# Changing a nanobody against a RelE/ParE family toxin

The target is a type II toxin-antitoxin system RelE/ParE family toxin from Frigoriflavimonas asaccharolytica.

Target sequence: MVGKITFTSRFIQQLDYLQQALYQEKYFSSIENVDVYIDKIYDYIEENIEKPTVRKNNQAKFKKHGKKYLKYKANQRTTWYIFFDDKDGKFLVNYIINNHSHTFSELL

Starting nanobody, numbered sequentially along the chain: QVQLQESGGGLVQPGGSLRLSCAASGDTVSNYVAGWYRQSPGKQRELVATITKSGRKIHVYSVKGRFTISRENAKNAWYLQMNSLKPEDTGVYYCHAMAPGVPPSWGQGTQVTVSS

Computed backbone of the complex, before any changes:
Amino acid sequence: MVGKITFTSRFIQQLDYLQQALYQEKYFSSIENVDVYIDKIYDYIEENIEKPTVRKNNQAKFKKHGKKYLKYKANQRTTWYIFFDDKDGKFLVNYIINNHSHTFSELL
Amino acid sequence: QVQLQESGGGLVQPGGSLRLSCAASGDTVSNYVAGWYRQSPGKQRELVATITKSGRKIHVYSVKGRFTISRENAKNAWYLQMNSLKPEDTGVYYCHAMAPGVPPSWGQGTQVTVSS
């Protein structure tokens, strides 16, 4: 199932902080929408991390977060960049950021 | 607001097992994203595992394959089964829950010591 994919504490905490922030936002009419939004990020990782369309990370400022990334367009305005490394068919997901912020805390 | 109480910590030898329990009161655990954190001496509290409302179990790399989070809605509780324990797993383990509109809730912590 998902035994090939692992997550750092930092990554999971980023998503928990995002979920908490979204619970406080008035854009979502119910907690179901927030929970679904977060689950879709995990689903996207599980469905796409082995695909040949993953990208190499050439950005020096993000290179410490992983040599590869996934690009997940959540809606028309928001794209998430999910950084990871792989070795021997196993994946370590480390960091997530979106296209609207220069800092992790502003996005979460 | 939910109140959380951990149990099941203790002293165990390397390679041993422990099962931590988090009992919740004041609300239903299925309404929460539930998790376990730990704090080793001199370090910040770190996430160990979380279980979403949909039942997705997420474990950090350092415990994957050794620890398993689970939730038992009928008993209003969740658990951390810890197998193949190592000295670096030593720390205070906290259960954690979050839900819309409130700050996250924390238990008081239970000590786990892995030492020969």

All structures and binding effects here are computed predictions, untested by experiment.

## Trial 1: p.Lys53Tyr/p.Met98Leu

With p.Lys53Tyr/p.Met98Leu, the nanobody is predicted to bind worse. In the binding loop CDR2, Tyr53 still lies against target Asp35 but lacks the charge for lysine's salt bridge. In CDR3, Met98 rests on target Asp16, Gln19 and Gln20, a surface Leu98 only grazes. Hydrogen bonds appear elsewhere, but binder Arg56 loses its salt bridge to target Asp39. The starting nanobody remains the working design.

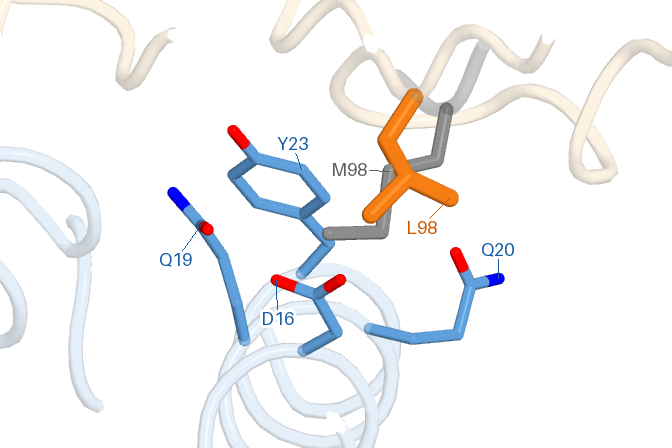
The change p.Met98Leu is shown near target Asp16, Gln19, Gln20 and Tyr23, with the old side chain gray, the new one orange and target residues blue. Each close-up shows one of several predicted models, with close polar atoms joined by dashes; the text counts only contacts that most of the models share.

## Trial 2: p.Thr50Leu/p.Arg56Thr

The CDR2 pair p.Thr50Leu/p.Arg56Thr is expected to hurt badly. Thr50 only skims target Ile12 and Asp16, whereas Arg56 forms salt bridges with target Asp39, Asp43 and Glu46 and leans on Tyr42. The variant cannot be placed reliably on the target. Losing the positive charge is a plausible cause, though Leu50 may contribute.

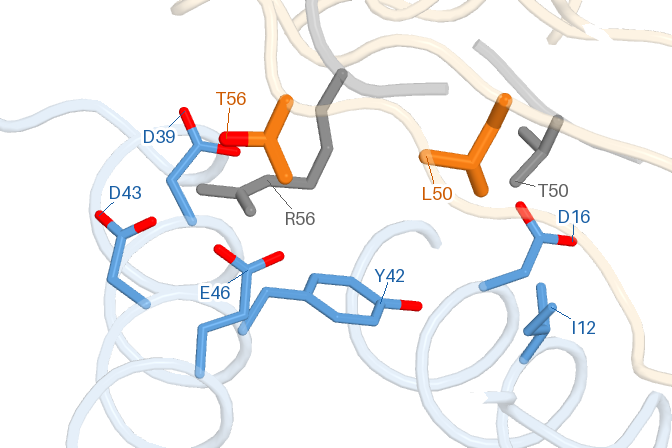
The changes p.Thr50Leu/p.Arg56Thr appear with target Ile12, Asp16, Asp39, Tyr42, Asp43 and Glu46.

## Trial 3: p.Lys53Tyr

Alone, p.Lys53Tyr is predicted to be severely damaging. It removes the charge that pairs with target Asp35, and the modelled position of the nanobody becomes uncertain. The same tyrosine does less harm alongside Leu98 in trial 1, a difference the contacts do not explain.

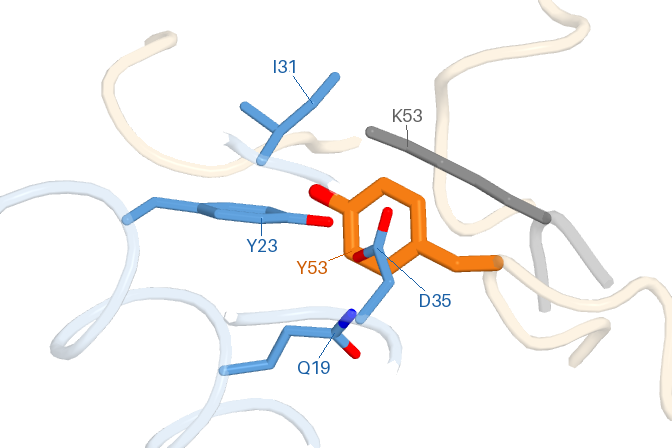
The p.Lys53Tyr variant is overlaid on the working design's pose, near target Gln19, Tyr23, Ile31 and Asp35.

## Trial 4: p.Ser54Gln/p.Val102Leu

Combining p.Ser54Gln/p.Val102Leu is expected to hurt. Ser54 in CDR2 hydrogen-bonds to target Asp39, while the longer glutamine touches it without that bond. In CDR3, valine and leucine both just brush target Gln20, making position 54 the likelier source of the loss.

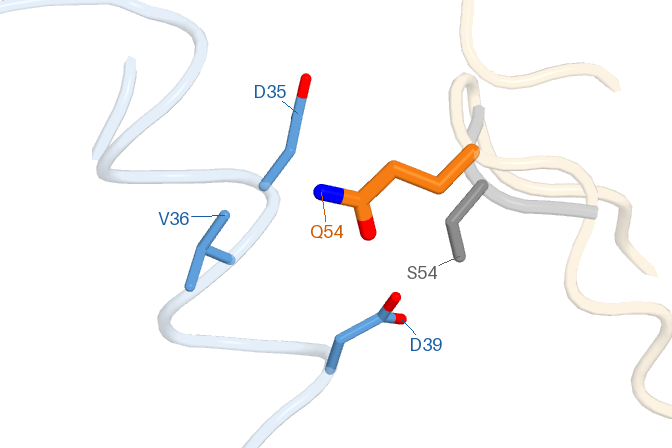
The change p.Ser54Gln is drawn beside target Asp35, Val36 and Asp39.

## Trial 5: p.Ser54His

The p.Ser54His variant is predicted to bind far worse. A bulky ring replaces the small hydroxyl that bonds to target Asp39. The ring may fit poorly here, but there is no trustworthy model of the complex to confirm that.

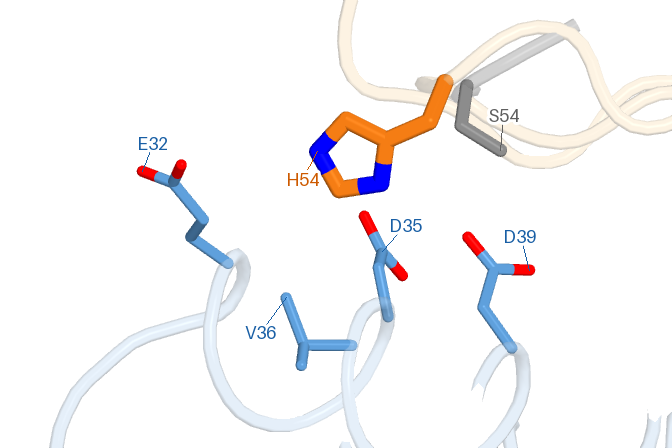
Target Glu32, Asp35, Val36 and Asp39 are shown with p.Ser54His.

## Trial 6: p.Arg56Lys/p.Ala99Leu/p.Pro100Arg

Together, p.Arg56Lys/p.Ala99Leu/p.Pro100Arg are predicted to be highly damaging. Lys56 keeps the charge facing the target's acidic patch but lacks arginine's broad tip. In CDR3, Ala99 hardly meets target Tyr23, while Pro100 sits against Tyr23 and Ile31 and may stiffen the loop. With the variant's placement uncertain, no single change can be blamed.

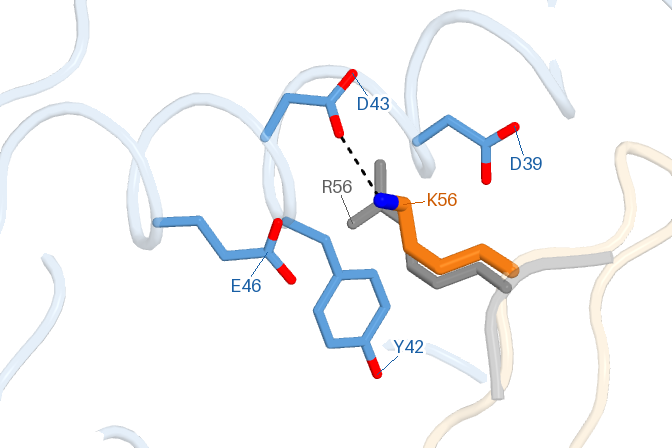
The change p.Arg56Lys appears with target Asp39, Tyr42, Asp43 and Glu46.

## Trial 7: p.Ser54Asp

The single change p.Ser54Asp is expected to hurt greatly. Serine can donate a hydrogen bond to target Asp39, whereas aspartate would bring a like charge beside it. Repulsion is a reasonable inference, although no dependable bound structure emerges.

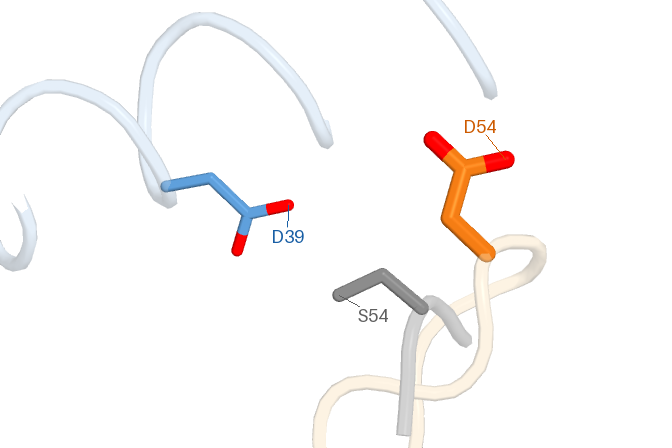
The change p.Ser54Asp is shown beside target Asp39.

## Trial 8: p.Val33Gln/p.Ile58Val/p.Pro100Tyr

Much worse binding is predicted for p.Val33Gln/p.Ile58Val/p.Pro100Tyr. Val33 in CDR1 lightly touches target Gln19 and Tyr23, and Ile58 in CDR2 nestles against target Phe7, Ile12 and Tyr42. Tyr100 brings a much larger ring to where proline meets target Tyr23 and Ile31. The new contacts cannot be modelled with confidence, so the cause stays open.

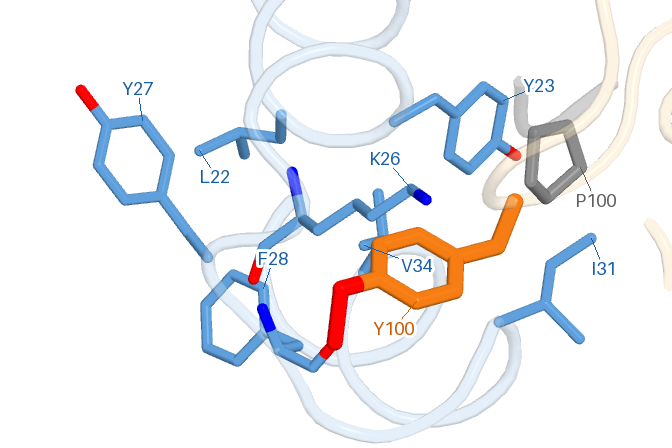
The change p.Pro100Tyr is drawn among target residues including Tyr23, Tyr27, Phe28 and Ile31.

## Trial 9: p.Lys53Arg/p.Ser54Thr

With p.Lys53Arg/p.Ser54Thr, the nanobody is predicted to bind better. Arg53 keeps the salt bridge to target Asp35 and also reaches Ile31. Thr54 keeps the hydrogen bond to target Asp39 and adds contact with Asp35. Each preserves the original chemistry while covering more surface, which may explain their joint benefit. Meanwhile, target Gln20 trades contact with binder Pro104 for a backbone hydrogen bond with binder Val102. Both changes enter the working design.

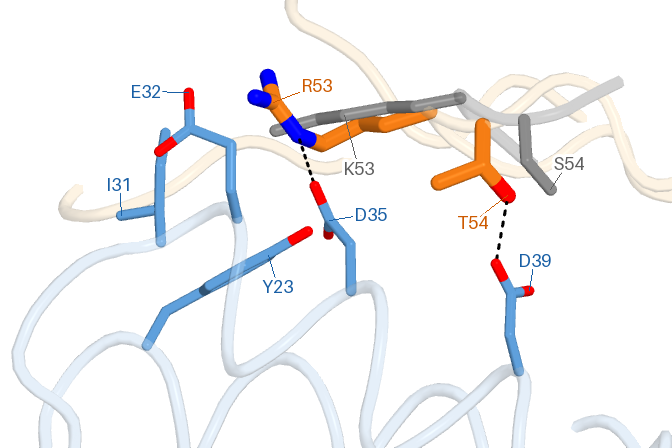
The changes p.Lys53Arg/p.Ser54Thr appear with target Tyr23, Ile31, Glu32, Asp35 and Asp39.

## Trial 10: p.Arg56Lys

By itself, p.Arg56Lys is predicted to be very damaging. Lysine still touches target Asp39 and Tyr42 and pairs with Asp43, but the salt bridges to Asp39 and Glu46 disappear, as does binder Val102's hydrogen bond. Charge alone seems insufficient: arginine's flat guanidinium group can engage several carboxylates across a span that lysine's compact amine covers poorly.

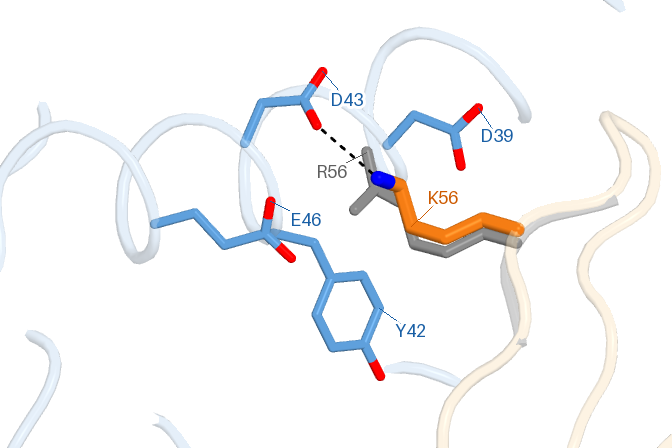
Target Asp39, Tyr42, Asp43 and Glu46 are drawn around p.Arg56Lys.

## Trial 11: p.Thr50Ser/p.Arg53Ser/p.Arg56Tyr

The combination p.Thr50Ser/p.Arg53Ser/p.Arg56Tyr is expected to hurt severely. Besides trimming the lightly engaged Thr50, it removes the arginines that pair with target Asp35, Asp39, Asp43 and Glu46. No reliable arrangement is found, plausibly because this acidic helix loses its charged partners.

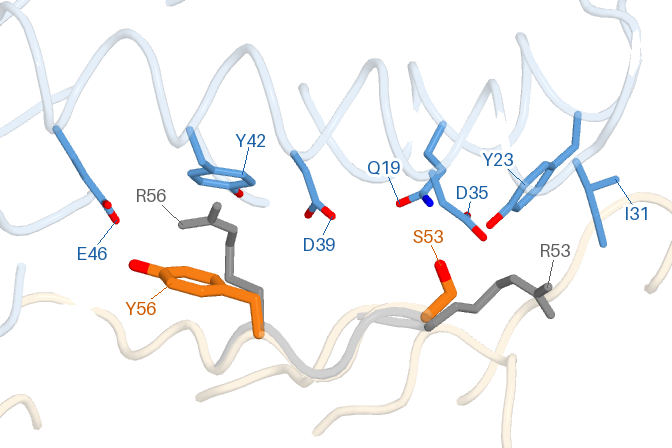
The changes p.Arg53Ser/p.Arg56Tyr are overlaid on the working design's pose, near target residues including Asp35, Asp39, Tyr42 and Glu46.

## Trial 12: p.Thr54Ile/p.Arg56Gly/p.Pro100Phe

The p.Thr54Ile/p.Arg56Gly/p.Pro100Phe variant is predicted to bind far worse. Ile54 has no hydroxyl for target Asp39, Gly56 has no side chain for salt bridges, and Phe100 adds bulk where proline meets target Tyr23 and Ile31. The complex is too uncertain to interpret, though trial 10 suggests that losing Arg56 could be enough.

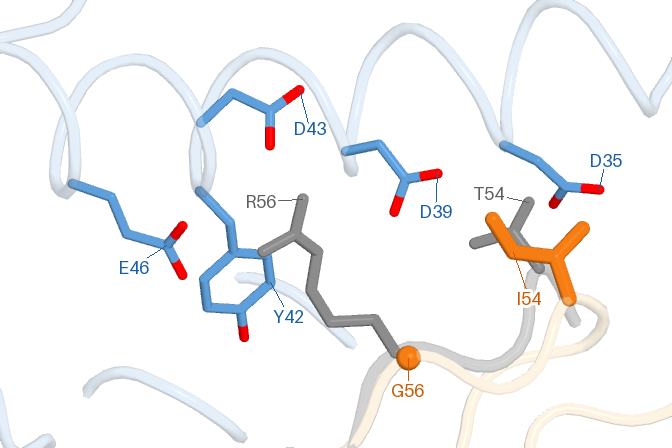
The changes p.Thr54Ile/p.Arg56Gly are overlaid on the working design's pose, beside target Asp35, Asp39, Tyr42, Asp43 and Glu46.

## Trial 13: p.Thr52Tyr

In CDR2, p.Thr52Tyr is expected to help. Threonine scarcely reaches target Asp39, whereas tyrosine lies against target Gln19, Ile38 and Tyr42 and hydrogen-bonds to Tyr42. Its ring appears to fill unused space between the target's helices, outweighing the hydrogen bonds lost from binder Thr54 and Val102. Tyr52 joins the working design.

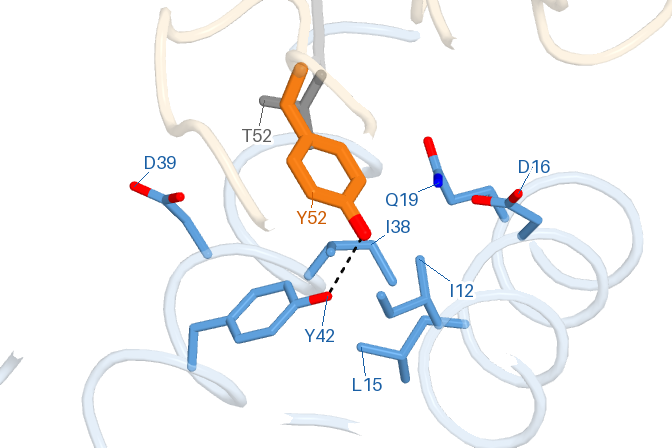
The change p.Thr52Tyr is shown among target residues including Asp16, Gln19, Ile38, Asp39 and Tyr42.

## Trial 14: p.Pro100Ala

The change p.Pro100Ala is predicted to be tolerated, leaving binding about the same. Alanine keeps contact with target Tyr23 but loses Ile31, while binder Arg53 gains a salt bridge to target Glu32. These shifts may offset each other. The working design retains Pro100.

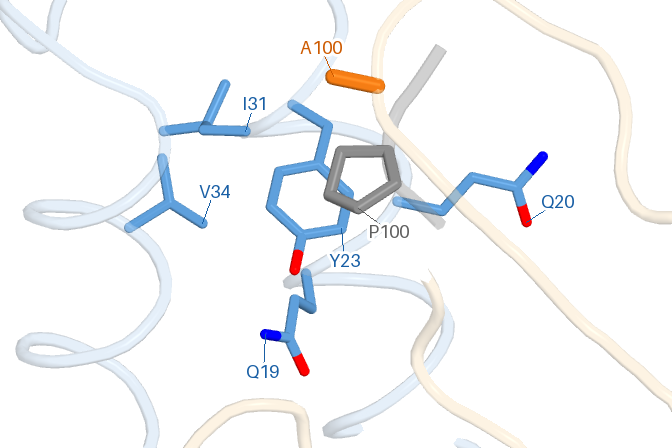
The change p.Pro100Ala appears with target Gln19, Gln20, Tyr23, Ile31 and Val34.

## Trial 15: p.Ile58Ala/p.Met98Phe/p.Ala99Gly

Together, p.Ile58Ala/p.Met98Phe/p.Ala99Gly are predicted to be advantageous. Ala58 gives up target Phe7 but still meets Ile12 and Tyr42. Phe98 retains methionine's contacts and extends to target Tyr23, which Gly99 brushes where Ala99 has no consistent contact. Binder Arg53 now hydrogen-bonds to target Tyr23, and binder Thr54 regains its bond to target Asp39. Aromatic packing may contribute, but the benefit belongs to the set, which is carried forward whole.

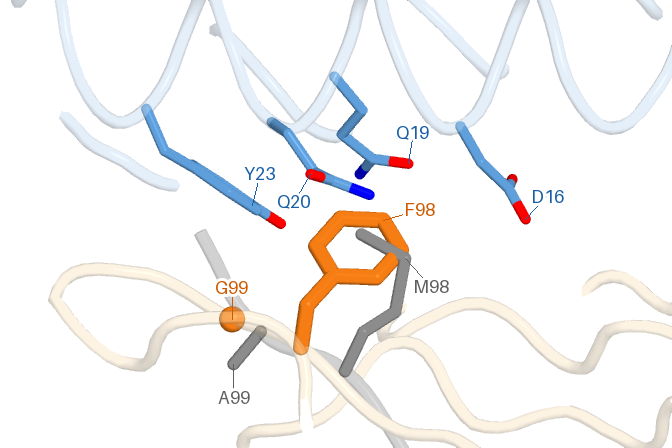
The changes p.Met98Phe/p.Ala99Gly are drawn with target Asp16, Gln19, Gln20 and Tyr23.

## Trial 16: p.Thr54Asn/p.Gly99Met

The pair p.Thr54Asn/p.Gly99Met is expected to make little difference. Asn54 preserves the hydrogen bond to target Asp39 without threonine's packing, and Met99, like glycine, only skims target Tyr23. Binder Tyr52 loses contact with target Ile38, and binder Arg53 loses its bond to target Tyr23. The contacts do not show why these losses cost so little. The working design stays unchanged.

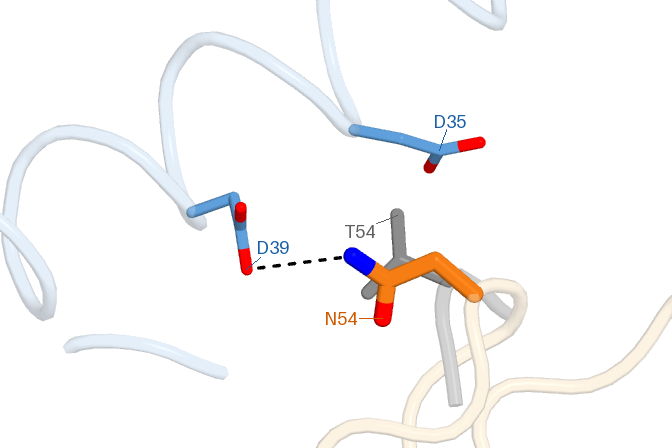
The change p.Thr54Asn is shown beside target Asp35 and Asp39.

## The resulting design

The best design carries p.Thr52Tyr/p.Lys53Arg/p.Ser54Thr/p.Ile58Ala/p.Met98Phe/p.Ala99Gly. It is predicted to bind far better than the starting nanobody, and its interface is modelled with confidence.

Final sequence: QVQLQESGGGLVQPGGSLRLSCAASGDTVSNYVAGWYRQSPGKQRELVATIYRTGRKAHVYSVKGRFTISRENAKNAWYLQMNSLKPEDTGVYYCHAFGPGVPPSWGQGTQVTVSS

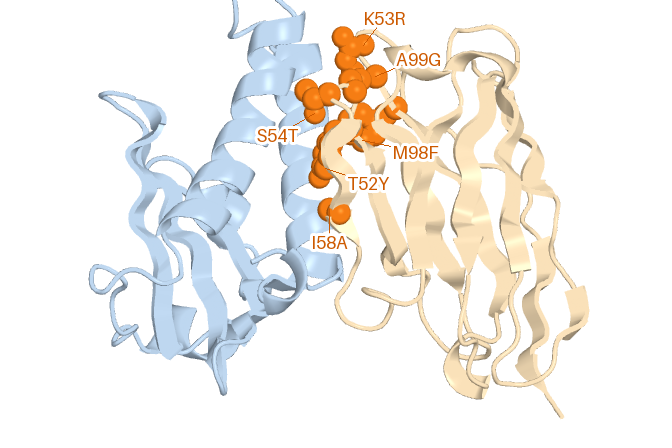
The whole final complex shows the target in pale blue and the binder in pale orange, with side chains that differ from the start as orange spheres.

## What this target wants from a binder

The predictions favor a CDR2 that meets the target's acidic helix with arginines. Binder Arg56, facing target Asp39, Asp43 and Glu46, has the clearest support, since even lysine substitutes poorly. At binder position 53, they favor a positive side chain for target Asp35. Position 54 suits a small, neutral hydrogen-bond donor for target Asp39, such as serine, threonine or asparagine.

Aromatic rings are favored at particular sites. Binder Tyr52 helps on its own, and in the final model it hydrogen-bonds to target Asp16 and Tyr42. Binder Phe98 covers target Asp16, Gln19, Gln20 and Tyr23, though its benefit is never isolated. Binder position 100 accepts proline or alanine. Framework residues Leu47, Val60, Tyr61 and Lys64 hold the target's N-terminal region, but no trial tests them.

The predictions argue against replacing binder Arg56, putting tyrosine at 53, or placing histidine, aspartate or probably glutamine at 54.